Designing a minibinder for a DUF1971 domain-containing protein

The target, a DUF1971 domain-containing protein from Pseudomonadota: MLKSLPADVRPYRRTPEFTESKIPKGLLKEHTTKPGVWGVIHVTQGLLEYRILATVPERHLLTPDKPGIVEPTVPHEVAPIGPVRFYVEFHAVSPEAGDPHP

The starting minibinder: PPTPEELELDARLARELRAMVDRMLREMMRYMMRMMERFERILRRLREAGADPRLVKAVDDEEYEFTKGMFDMMEDMMMDMQEVERLVRERRRQ

This is the structural model for those sequences.
């Protein structure tokens, strides 16, 4: 998993907060974002397993101190580990960014 | 070349469109969550009734496709709004 977003992406939108009982099924099974669409999974409470479904699979435990980076087009999924609250913040590439500071 | 008045109109219209898109995205998310709850209620009833596993799987697959499609549409809208904002910025730099 990448440790940070590219410098040329900016936050665009965030989802509402999800819980272990209210997660869209599209996130629980193999999910991909469109080209140019990055995500950051922010856990606000509890634990969330984040699986990157590449040729060499990766499994990460996300916590309030450890967000997840979602790369465009890379298949992934999440699984709650007990009670959890999390949201996704979407970032997109800006080829002519006016202010480059994130 | 655009006049200062045209650039101000562009900026105002882009702000209004962004507010509308933000509202639409929130409403689409709320709708998706409501429909997901309905799918889950149906699935629970089917499982409790001992329904054919093939039927349970079919309904589960429809919920997956529905939520996936909703995310795809919301991502398209986000990207379209970003393109509008990019075009406004490009014109302002001329």
């Amino acid at each position: 998993m990448l440790k940070s977003l590219p410098a040329d992406v900016r936050p665009y939108r965030r989802t509402p907060e999800f819980t272990e009982s209210k997660i869209p099924k599209g996130l629980l099974k193999e999910h991909t974002t469109k080209p140019g669409v990055w995500g950051v999974i922010h856990v606000t409470q509890g634990l969330l397993e984040y699986r990157i479904l590449a040729t060499v699979p990766e499994r990460h435990l996300l916590t309030p101190d450890k967000p997840g980076i979602v790369e465009p087009t890379v298949p992934h999924e999440v699984a709650p580990i007990g009670p959890v609250r999390f949201y996704v913040e979407f970032h997109a590439v800006s080829p002519e960014a006016g202010d480059p500071h994130p | 070349p655009p006049t200062p008045e045209e650039l101000e109109l562009d900026a105002r219209l882009a702000r209004e469109l962004r507010a509308m898109v933000d509202r639409m995205l929130r409403e689409m998310m709320r709708y998706m969550m409501r429909m997901m709850e309905r799918f889950e209620r149906i699935l629970r009833r089917l499982r409790e009734a001992g329904a054919d596993p093939r039927l349970v799987k079919a309904v589960d697959d429809e919920e997956y496709e529905f939520t996936k499609g909703m995310f795809d549409m919301m991502e398209d809208m986000m990207m379209d709004m970003q393109e509008v904002e990019r075009l406004v910025r490009e014109r302002r730099r001329q």

The binder lays two helices across the target. The site has a nonpolar patch around target F18, P24 and L27, bordered by the positive side chains of R13, K22, K25, K29 and K34, and extends toward Y12, V37 and F90. All structures and binding changes here are predictions, not measurements.

Problem 1. What is the predicted binding outcome of M33E with M36W?

Solution. A reduction. Binder M33 and M36 originally cover target F18 and K22 through P24. The variant cannot be placed reliably, so its contacts are unknown. A charge and a bulky ring may fit this surface less well than flexible methionines.

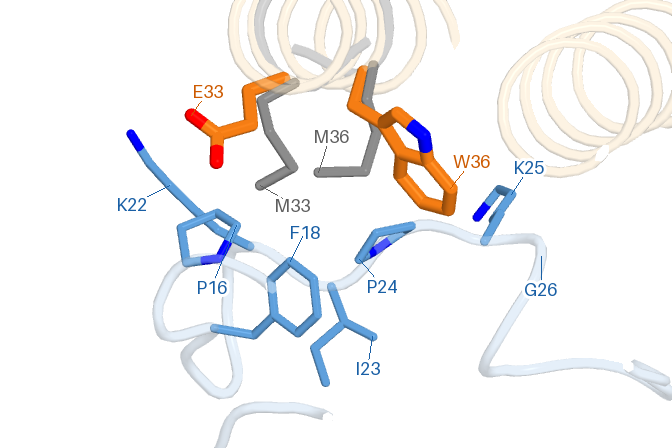
M33E and M36W laid onto the earlier pose near target F18, K22 and P24, with old side chains gray, new ones orange and target residues blue. These views use one predicted model apiece and draw its polar contacts as dashes; the discussion ignores those that don't recur across predictions.

Problem 2. How do Y64H and Q82L change predicted affinity?

Solution. They raise it, and both are kept. Binder H64 stays against target K25 and K29 but lacks the tyrosine's hydrogen bond to the target E30 backbone. Binder Q82 only grazes the target, whereas L82 rests on target P95. Added nonpolar packing may explain the gain, though neither mutation is tested alone.

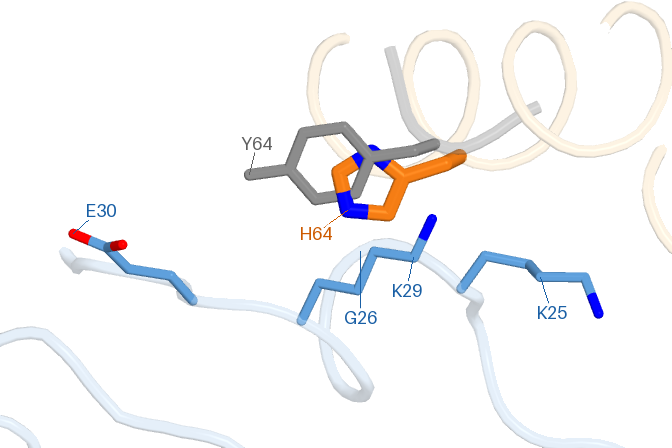
Y64H beside target K25, G26, K29 and E30.

Problem 3. How does the E37Q, E75W variant stack up against the best design so far?

Solution. Far behind it in predicted binding. Binder E37 forms a salt bridge with target K22, and binder E75 hydrogen-bonds to the target K34 backbone. The variant has no dependable pose, but removing two acids beside lysines plausibly costs attraction.

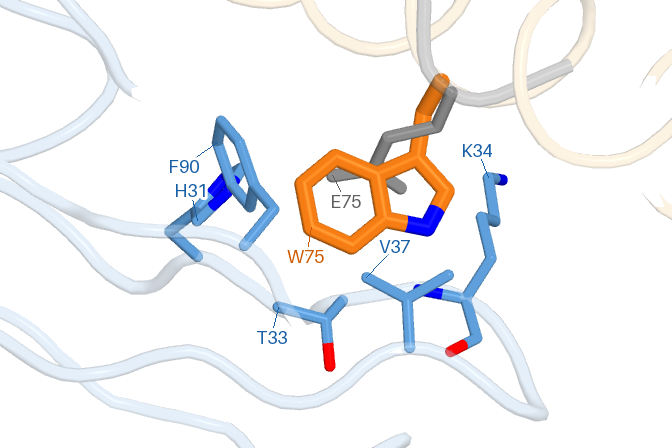
E75W near target T33, K34 and V37.

Problem 4. How is modelled binding affected by M29V and D61T?

Solution. Very negatively. Binder M29 lies on target T15 and P16, while binder D61 pairs with target K29. Where the variant sits is uncertain. Valine's shorter reach, the missing charge or both could be responsible.

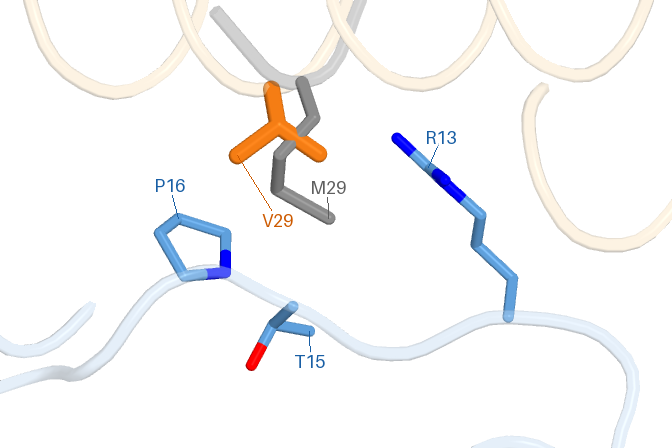
M29V near target R13, T15 and P16.

Problem 5. Is M81H predicted to give a stronger binder, a weaker binder or no change?

Solution. A much stronger binder, and the mutation is carried forward. Binder M81 makes no lasting contact, but histidine both presses against target Y12 and hydrogen-bonds to it. A polar ring seems well matched to tyrosine's ring and hydroxyl. Binder L25 also gains target Y12, and binder M78 gains target V37 and F90.

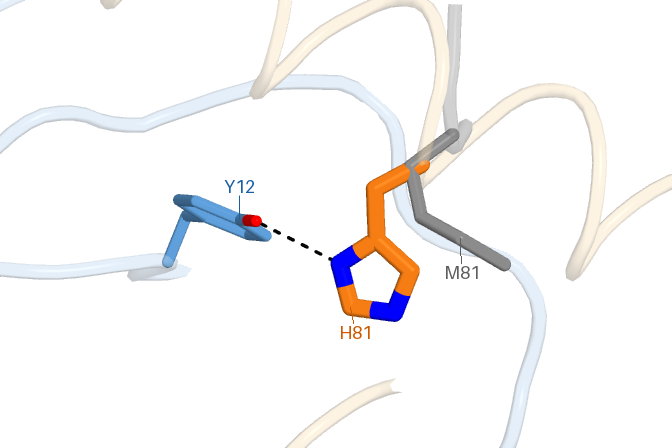
M81H beside target Y12.

Problem 6. What is the computed binding outcome of T67M with K68R?

Solution. A large reduction. Binder T67 sits on target P24 and hydrogen-bonds to the target G26 backbone. Methionine has no hydroxyl and only skims the surface. Binder position 68 contributes little contact before or after, so losing threonine is the likelier cause.

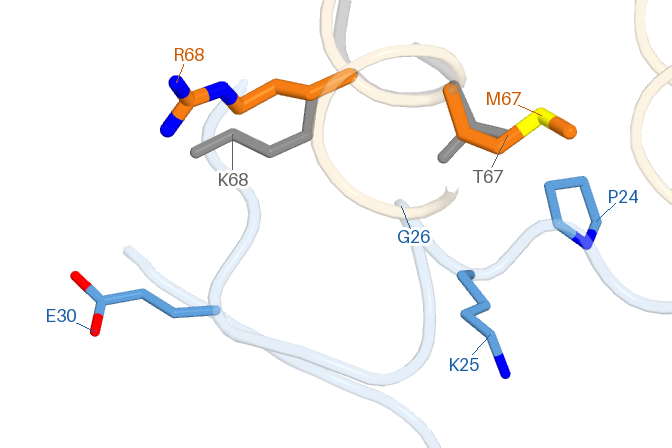
T67M and K68R near target P24, K25 and G26.

Problem 7. How do L25D and T67Y change expected affinity?

Solution. They lower it sharply. Binder Y67 touches target P24 and K25 without threonine's backbone hydrogen bond. Binder D25 keeps leucine's contact with target R13 but loses target Y12. Both replacements of binder T67 suggest that a small hydroxyl side chain fits best, although each comes with another mutation.

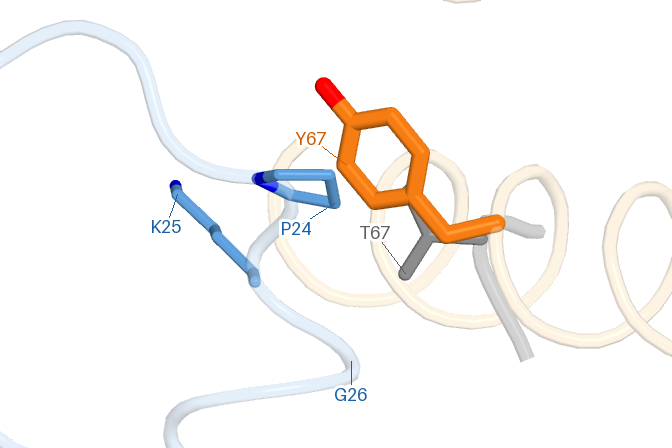
T67Y beside target P24, K25 and G26.

Problem 8. How does the L82A, E85S variant compare with the best design so far?

Solution. Its predicted binding falls far behind. Binder L82, which now leans on target Y12, becomes an alanine that just brushes target V93. Binder S85 meets target P95 more closely than the glutamate does, but binder M78 loses target V37 and H91. Leucine may support the packing around it.

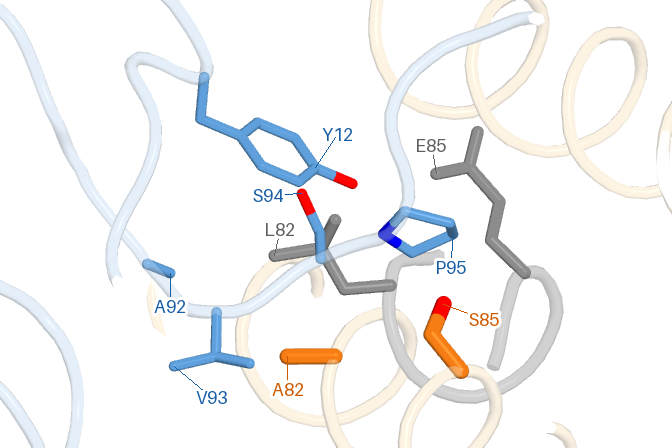
L82A and E85S near target Y12, V93 and P95.

Problem 9. How is predicted binding affected by F71A and M78A?

Solution. Very negatively. Binder F71 nestles among target P24, L27, H31 and F90, and binder M78 spans target Y12, V37 and F90 through A92. Of these contacts, the alanines retain only target Y12, from position 78. The two large side chains probably form the interface's hydrophobic core, though their shares cannot be separated.

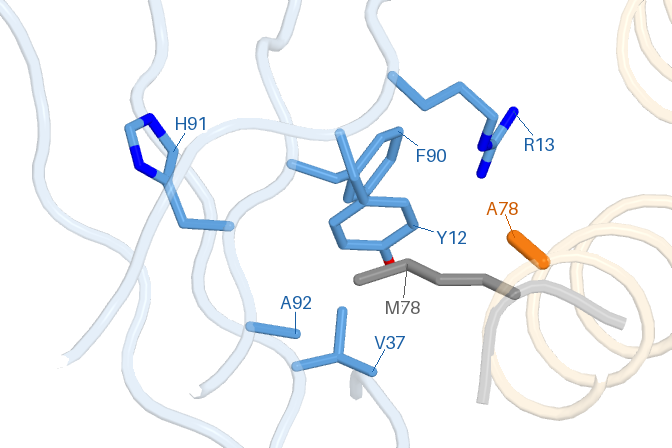
M78A among target Y12, V37, F90, H91 and A92.

Problem 10. Which bin do R26D and R89A together fall into: stronger binder, weaker binder or no change?

Solution. Stronger binder, by prediction, and both are kept. Binder R26 holds a positive charge near target R13, and aspartate turns that likely repulsion into a salt bridge, replacing the one from binder D22. Binder R18 also gains a hydrogen bond to the target Y12 backbone. Binder A89 gives up arginine's salt bridge to target E96, so the charge reversal seems the likelier source of the gain.

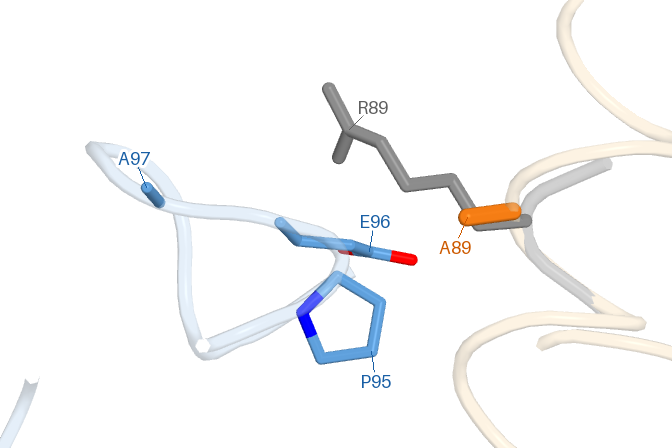
R89A near target P95 and E96.

Problem 11. What is the modelled binding outcome of L82Y?

Solution. A large reduction. Leucine contacts target Y12, whereas tyrosine lies against target V93 and P95. Binder L25 also loses target Y12, and binder M78 loses target A92. Taken with the glutamine and alanine variants, this suggests that position 82 suits a medium-sized nonpolar side chain.

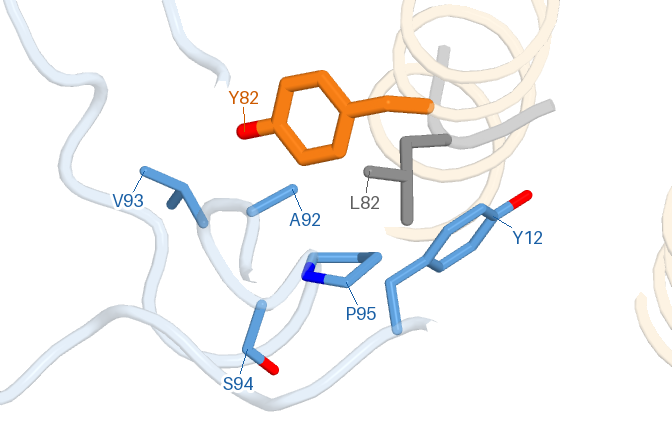
L82Y near target Y12, V93 and P95.

Problem 12. How does A89L change predicted affinity?

Solution. It leaves it about the same, so alanine stays. Binder A89 hardly reaches target P95, while leucine settles against target P95 and E96. Extra contact at this edge apparently adds little.

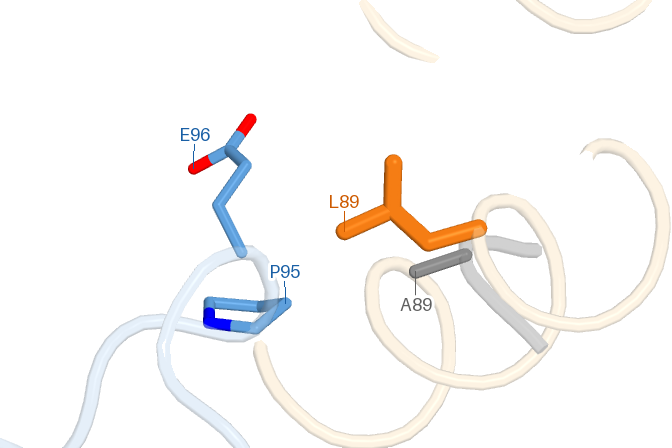
A89L beside target P95 and E96.

Problem 13. How does the E40D, E75W variant stack up against the best design so far?

Solution. Far behind it in computed binding. Shortening binder E40 breaks its salt bridge to target K25. Binder W75 keeps the glutamate's neighbors, target T33, K34, V37 and F90, but loses the hydrogen bond to the K34 backbone. Either loss could matter.

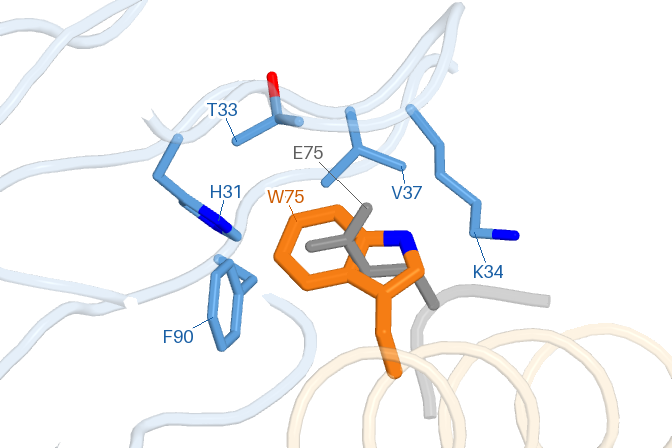
E75W among target T33, K34, V37 and F90.

Problem 14. How is expected binding affected by M29Q and E75F?

Solution. Negatively. Binder Q29 trades methionine's packing against target T15 and P16 for a hydrogen bond to target R13. Binder F75 preserves the packing at its position, but its side chain cannot hydrogen-bond to target K34. The new polar contact seemingly fails to cover these losses.

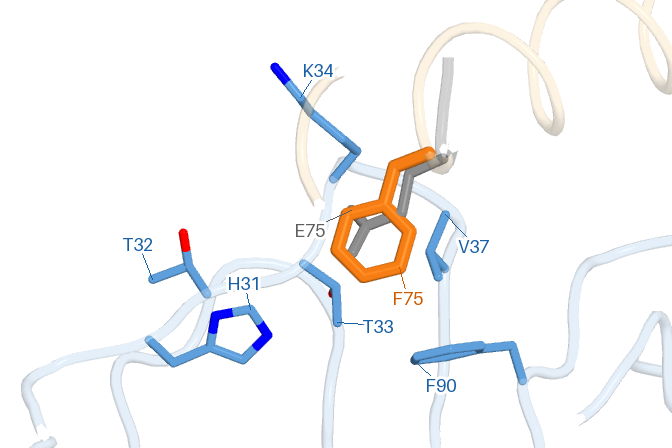
E75F among target T33, K34, V37 and F90.

Problem 15. Is E75Y predicted to give a stronger binder, a weaker binder or no change?

Solution. No meaningful change, and glutamate stays. Tyrosine loses the bond to the target K34 backbone but keeps the packing and forms a hydrogen bond to target H31. Position 75 therefore tolerates a ring, perhaps provided that it still finds a polar partner.

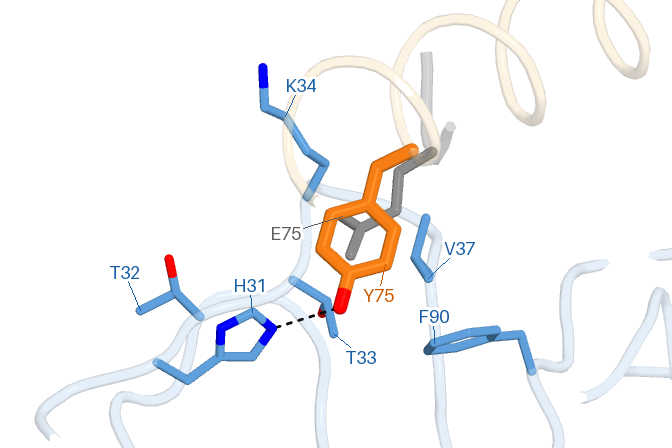
E75Y among target H31, T33, K34 and F90.

Problem 16. What is the predicted binding outcome of E63D with D72S?

Solution. An improvement, and both are kept. Binder D63 preserves glutamate's packing and salt bridge with target K25. Binder S72 hydrogen-bonds to target K34, which the aspartate simply rests against, and binder E85 gains target P95. The new bond may help, but these modest differences do not establish which mutation matters.

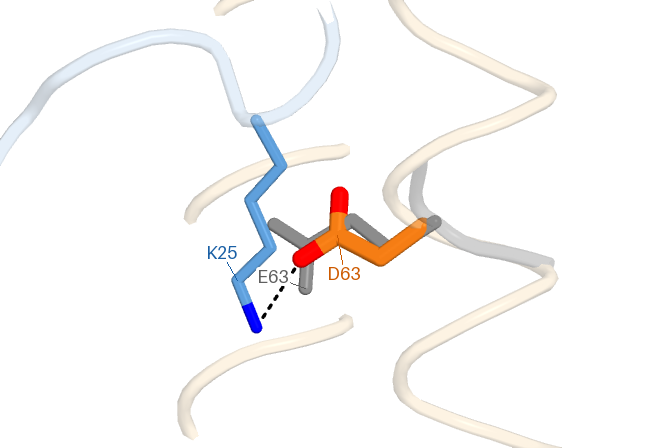
E63D beside target K25.

Problem 17. How do D26M and F71Y change modelled affinity?

Solution. They lower it greatly. Binder M26 loses aspartate's salt bridge to target R13 and finds no stable substitute. Binder Y71 meets the same residues as phenylalanine, yet binder H64 and T67 lose hydrogen bonds to the target K25 backbone. The lost charge and a hydroxyl in a largely nonpolar pocket may both contribute.

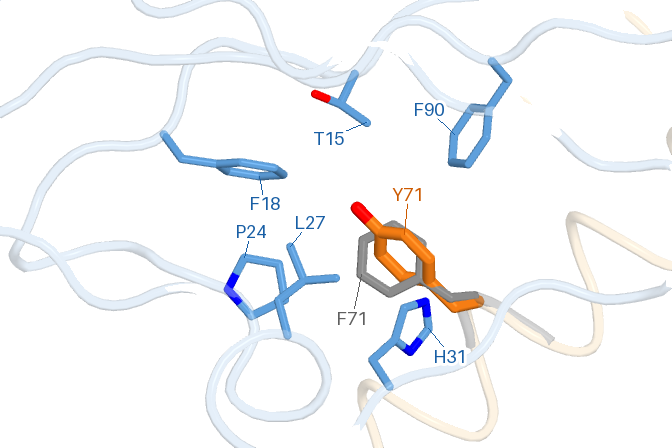
F71Y among target P24, L27, H31 and F90.

The best design overall comes from trial 16 and is predicted to bind far better than the start, with a confidently modelled interface. It carries R26D, E63D, Y64H, D72S, M81H, Q82L and R89A.

Its sequence: PPTPEELELDARLARELRAMVDRMLDEMMRYMMRMMERFERILRRLREAGADPRLVKAVDDEDHEFTKGMFSMMEDMMMDHLEVERLVAERRRQ

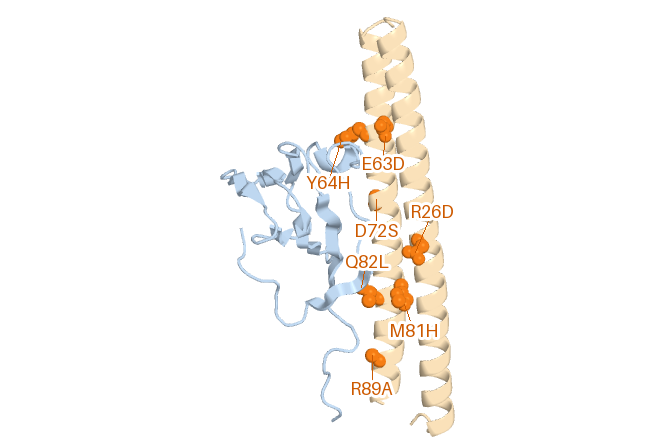
The final complex, with the target pale blue, the binder pale orange and side chains that differ from the start as orange spheres.

What does this target want from a binder? The predictions favor a nonpolar center, with binder F71 and M78 covering the surface around target L27, V37 and F90, and binder methionines 29, 33 and 36 lying across target P16, F18 and P24. Beside target Y12, they favor histidine at binder position 81 and leucine at 82, the choices best supported by single mutations.

Around that center, they favor acids at binder positions 26, 40 and 63, facing target R13 and K25. They also favor hydrogen-bonding side chains on the binder: threonine at 67, serine at 72, and glutamate or tyrosine at 75. Much of this rests on paired mutations, but the predictions argue against shrinking the core, making its nonpolar side chains polar, enlarging binder positions 67 or 82, or placing a positive charge beside target R13.